# Designing a minibinder for a Mycolicibacterium Ltp-like protein

The target is the putative host cell surface-exposed lipoprotein Ltp-like HTH region domain-containing protein from Mycolicibacterium diernhoferi.

Target sequence: MGGLPLSPLSQQNAISAAENYLDYTSFSYSGLINQLVQGDGYSREDATLAVNSITVDWNVQAAKAAQNYLDYTSFSRSGLINQLIQGDGYTPAQAAYGVAAVGY

Starting binder: MKELSEKELKKRIKFSFKAYANNPNSPVALMALAKKIPKSLSKERIKELMEEVFEEIPDEIFKSPEEREEYSEEMIDLVLEYLEKKK

All structures and effects of sequence changes here are predicted, not measured.

## Helix 2 and the target's tyrosines

Problem 1. Binder V28, in helix 2, packs against target Y69. How does V28->E compare with the reference, the best design so far?

Solution. Computed binding holds about level, so the starting design remains the reference. E28 hydrogen-bonds to target T25, S26 and N68 and packs against A65, N68 and Y69. The cost of partly burying a charge may offset those bonds.

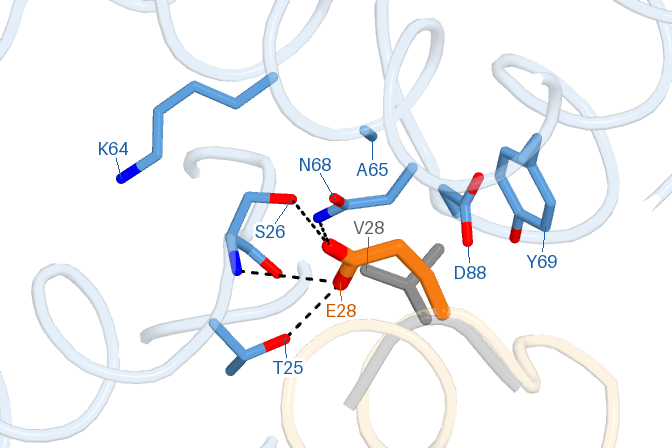
V28->E near target T25, S26, N68 and Y69, with the old side chain gray, the new one orange and target residues blue. Here and below, any dashes link polar atoms that lie close in one sampled model; some don't hold up in repeat predictions, and the text doesn't count them.

Problem 2. Binder F15 lies against target N20, Y21 and Y24. Binder K18 and K35 form salt bridges with target D40 and D71, respectively, while K87 grazes L70 and D71. What follows from F15->L + K18->E + K35->E + K87->E?

Solution. The design is predicted to bind worse and is dropped. Both salt bridges vanish, and L15 keeps only target Y24. Placing acids near the target's aspartates is a plausible cause, though no swap is isolated.

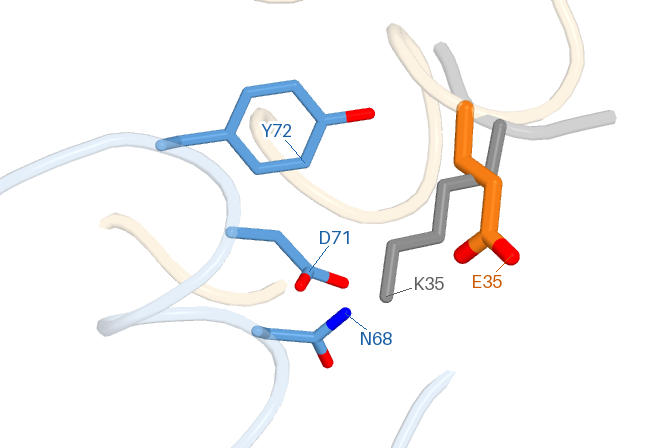
K35->E beside target N68, D71 and Y72.

Problem 3. Binder R12 rests on target Y24 and binder Y82 on target Y72, while K85 and K87 skim the region around target D71. How does R12->W + Y82->V + K85->F + K87->S fare?

Solution. It scores below the reference. W12 and V82 keep their partners, F85 packs against target D71 and Y72, and S87 has no lasting contact. Removing two lysines near an aspartate might hurt, but the contacts give no clear explanation.

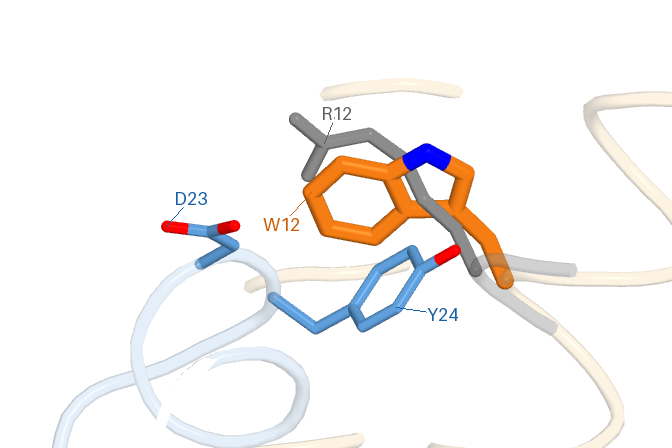
R12->W beside target D23 and Y24.

Problem 4. Binder A34, in helix 2, only brushes target Y72. What does A34->M do?

Solution. Computed binding goes down, and A34 stays. M34 does pack against Y72, but contacts with target Y24, F27 and Y69 lapse elsewhere. The longer side chain may shift the fit, though the cause is uncertain.

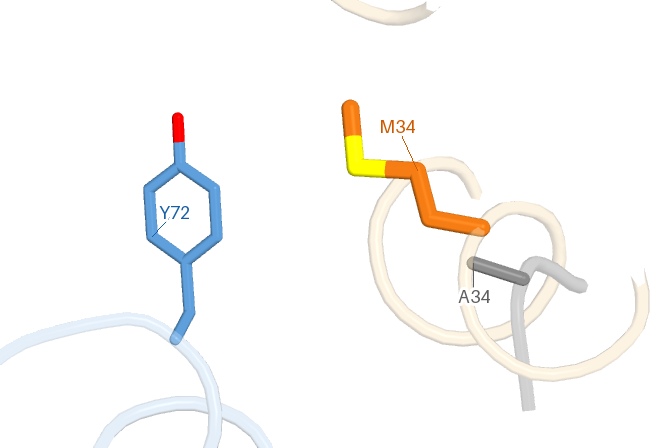
A34->M beside target Y72.

## Helix 1 and the following loop

Problem 5. The ring of binder F15, in helix 1, meets target N20, Y21 and Y24. What happens with F15->V alone?

Solution. The swap is predicted to stabilize the complex, and this design becomes the reference. V15 gives up N20 but holds both tyrosines, whereas the earlier leucine held only Y24. A compact, branched side chain may sit more easily here. The contacts lost in round 4 lapse here too, so their loss alone cannot explain that result.

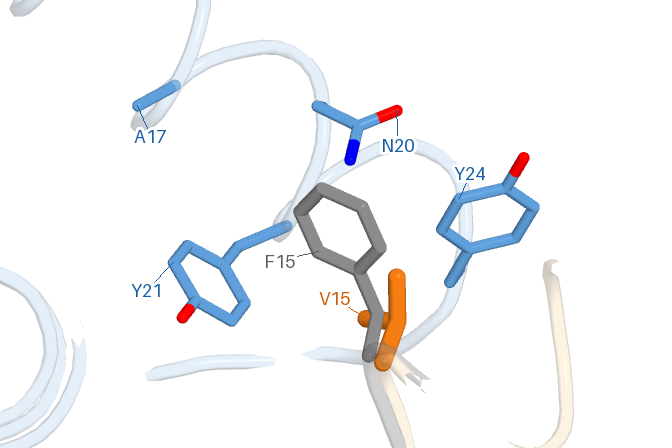
F15->V among target N20, Y21 and Y24.

Problem 6. Binder K18 pairs with target D40 and bonds through backbone to Q35. In the loop, binder N23 hydrogen-bonds to the backbone of target G87, and N25 makes a backbone bond with target Q83. Binder Y82 leans on target Y72. What comes of K18->N + N23->T + N25->L + Y82->I?

Solution. Computed binding drops sharply, and the swaps are discarded. The binder can no longer be placed reliably, so its new contacts are unknown. Losing the lysine's charge and altering the polar loop could both contribute.

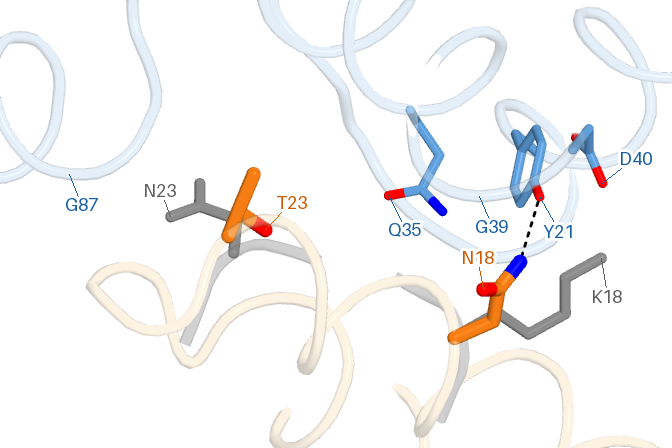
K18->N + N23->T near target Q35, D40 and G87.

Problem 7. In the reference, binder K11 of helix 1 just grazes target Y24. Does K11->Q matter?

Solution. The prediction hardly moves, and K11 stays. Q11 lightly touches target N20 and Y24, probably too peripherally to count.

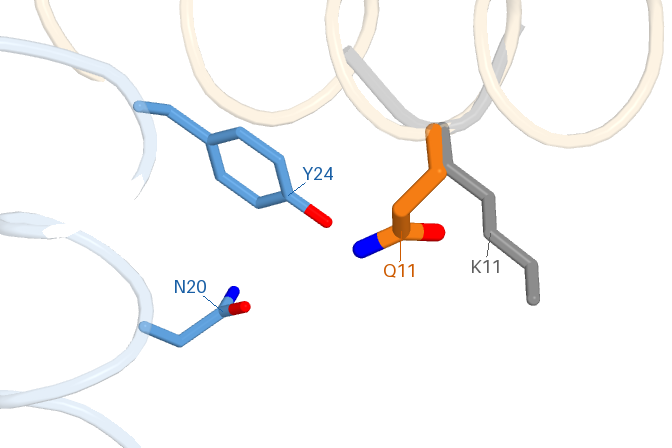
K11->Q near target N20 and Y24.

## The surface around target Y24 and T25

Problem 8. Binder A32, in helix 2, sits against target T25. What is the effect of A32->I?

Solution. Computed binding goes up, and I32 joins V15 in the reference. Isoleucine keeps T25 and reaches target N68, while binder V28 gains target A65. The larger hydrophobic side chain likely fills space that alanine leaves open.

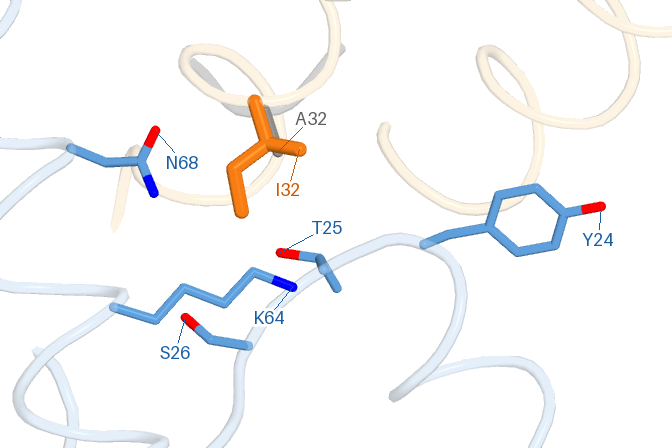
A32->I near target T25, S26, K64 and N68.

Problem 9. Binder K11 still only skims target Y24. With I32 in place, what does K11->Q do?

Solution. It scores about even with the reference and is left out. Q11 again brushes target N20 and Y24, suggesting that the change in helix 2 has little bearing on this edge.

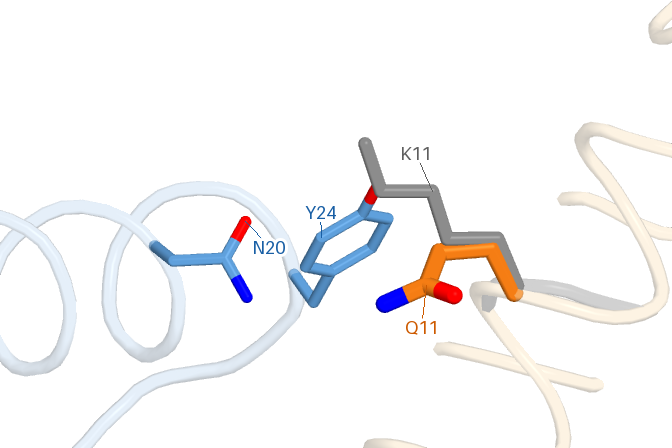
K11->Q beside target N20 and Y24.

Problem 10. Where the loop enters helix 2, binder N25 has its backbone bond with target Q83, and binder S26 hydrogen-bonds to target D88. Binder P27 and A29 pack against target Y69 and T25, respectively. How does N25->T + S26->Y + P27->F + A29->N fare?

Solution. The design is predicted to bind far worse, with no dependable position on the target, and the reference stands. Two bulky rings may crowd this junction, and removing proline may loosen the start of the helix. No single swap can be blamed.

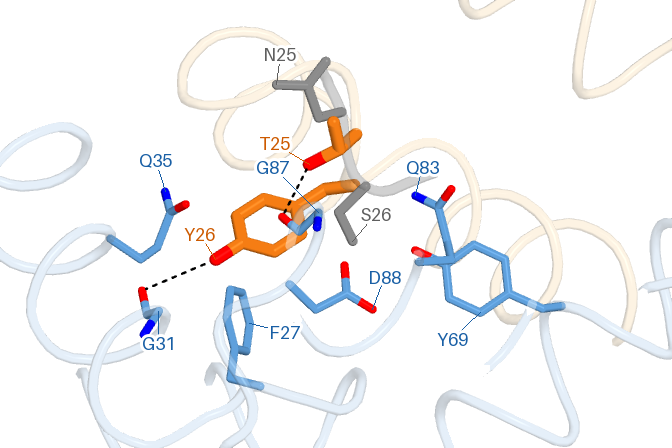
S26->Y + N25->T near target Y69, Q83, G87 and D88.

## The rim and outlying positions

Problem 11. Binder K63 lies in a loop with no persistent target contact. What about K63->G?

Solution. Computed binding is essentially unchanged, and K63 stays. Glycine makes no steady contact either, which probably explains the indifference.

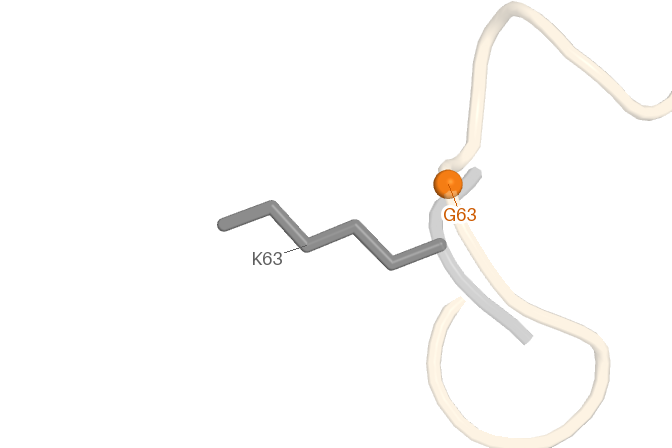
K63->G, with no target residue near enough to show.

Problem 12. Binder R12 packs against target Y24 and binder K86 against target Y72, while binder E60 and Y71 have no regular partner. What results from R12->F + E60->K + Y71->M + K86->R?

Solution. This design scores above the reference and replaces it, carrying all four swaps forward. F12 and R86 keep the same tyrosines, and K60 and M71 stay clear of the target. A phenyl ring or a flat guanidinium group may pack better against tyrosine, but the credit cannot be divided. The aromatic W12 belonged to a design that scored lower in round 3, so a ring here is no guarantee.

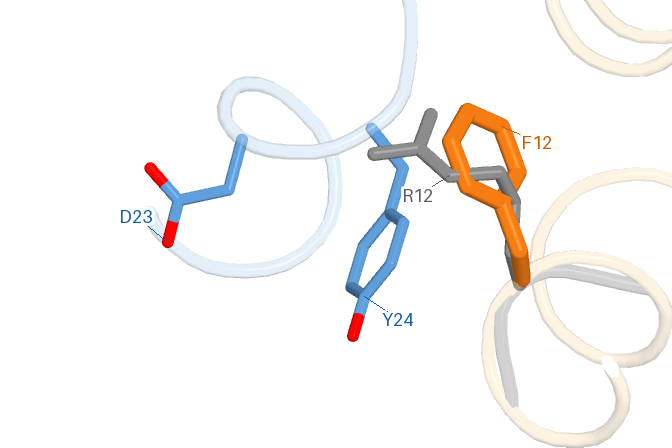
R12->F beside target D23 and Y24.

Problem 13. Binder N25, in the loop before helix 2, makes a backbone hydrogen bond with target Q83. What does N25->S change?

Solution. Predicted binding stays much the same, so N25 remains. S25 preserves the bond and packs against target G87. A backbone interaction can plausibly survive an exchange of small polar side chains.

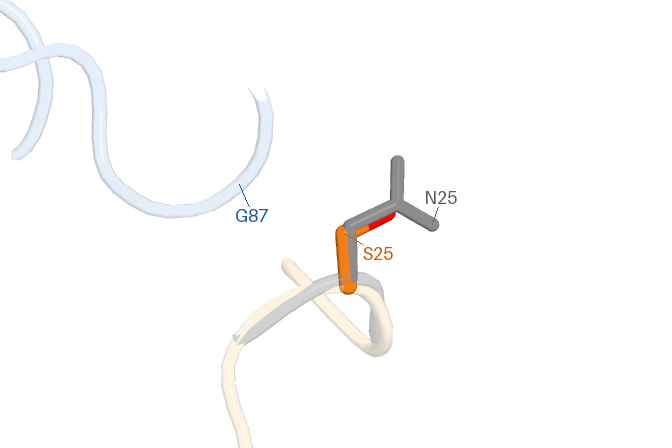
N25->S beside target G87.

Problem 14. Binder K11, still in faint contact with target Y24, now neighbors F12. How does K11->Q fare in this setting?

Solution. The two designs score about alike, and the reference keeps lysine. Q11 now packs against Y24, but the closer contact apparently adds little.

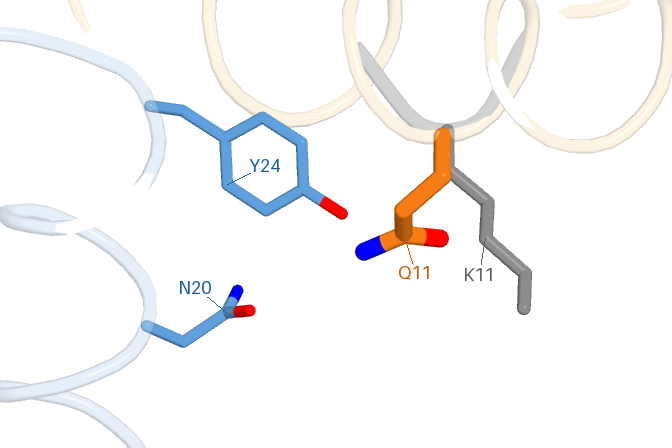
K11->Q next to target N20 and Y24.

Problem 15. Binder I61, in a loop, brushes target G39. What is the effect of I61->N?

Solution. Computed binding neither rises nor falls appreciably, and I61 stays. N61 hydrogen-bonds to the backbone of G39, perhaps merely replacing a bond to water.

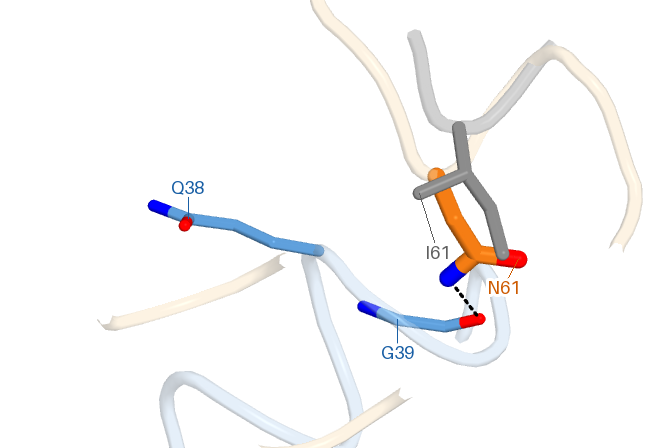
I61->N near target Q38 and G39.

Problem 16. Binder R68, in helix 4, has no lasting contact with the target. What does R68->K do?

Solution. The complex is predicted to be about as stable as before, and the swap is not kept. K68 retains the charge and also stays off the target, so little change is unsurprising.

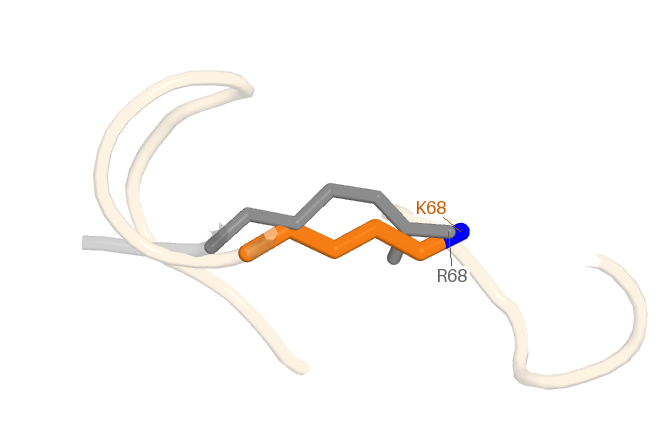
R68->K, with no target residue within drawing range.

## What the target wants

The best design comes from round 12 and carries R12->F + F15->V + A32->I + E60->K + Y71->M + K86->R. It is predicted to bind far better than the starting design.

Final binder: MKELSEKELKKFIKVSFKAYANNPNSPVALMILAKKIPKSLSKERIKELMEEVFEEIPDKIFKSPEEREEMSEEMIDLVLEYLEKRK

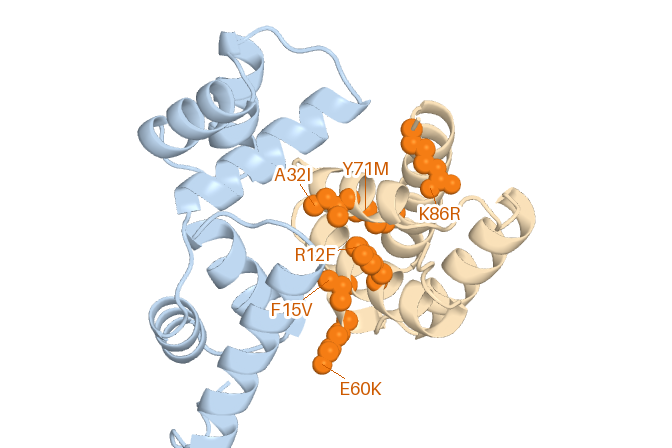
The whole final complex, with the target pale blue, the binder pale orange and side chains that differ from the start as orange spheres.

The predictions favor hydrophobic packing against the target's tyrosines. Binder F12 and V15 cover Y24, with V15 also meeting Y21. Binder P27, V28 and M31 cover Y69, while M31, Y82 and R86 meet Y72. The clearest evidence concerns size: valine beats phenylalanine at binder position 15, and isoleucine beats alanine at 32, against target T25 and N68.

The favored designs also keep binder K18 and K35 opposite target D40 and D71, and small polar residues at binder positions 22, 23, 25 and 26, hydrogen-bonding to target Q35, G87, Q83 and D88, respectively.

The predictions argue against methionine at binder position 34. Less certainly, since these swaps come only in groups, they argue against losing the two salt-bridging lysines or putting bulky residues at 25 to 27. Extra contacts from binder positions 11, 28 and 61 bring no clear computed gain, so a new contact is not in itself an improvement.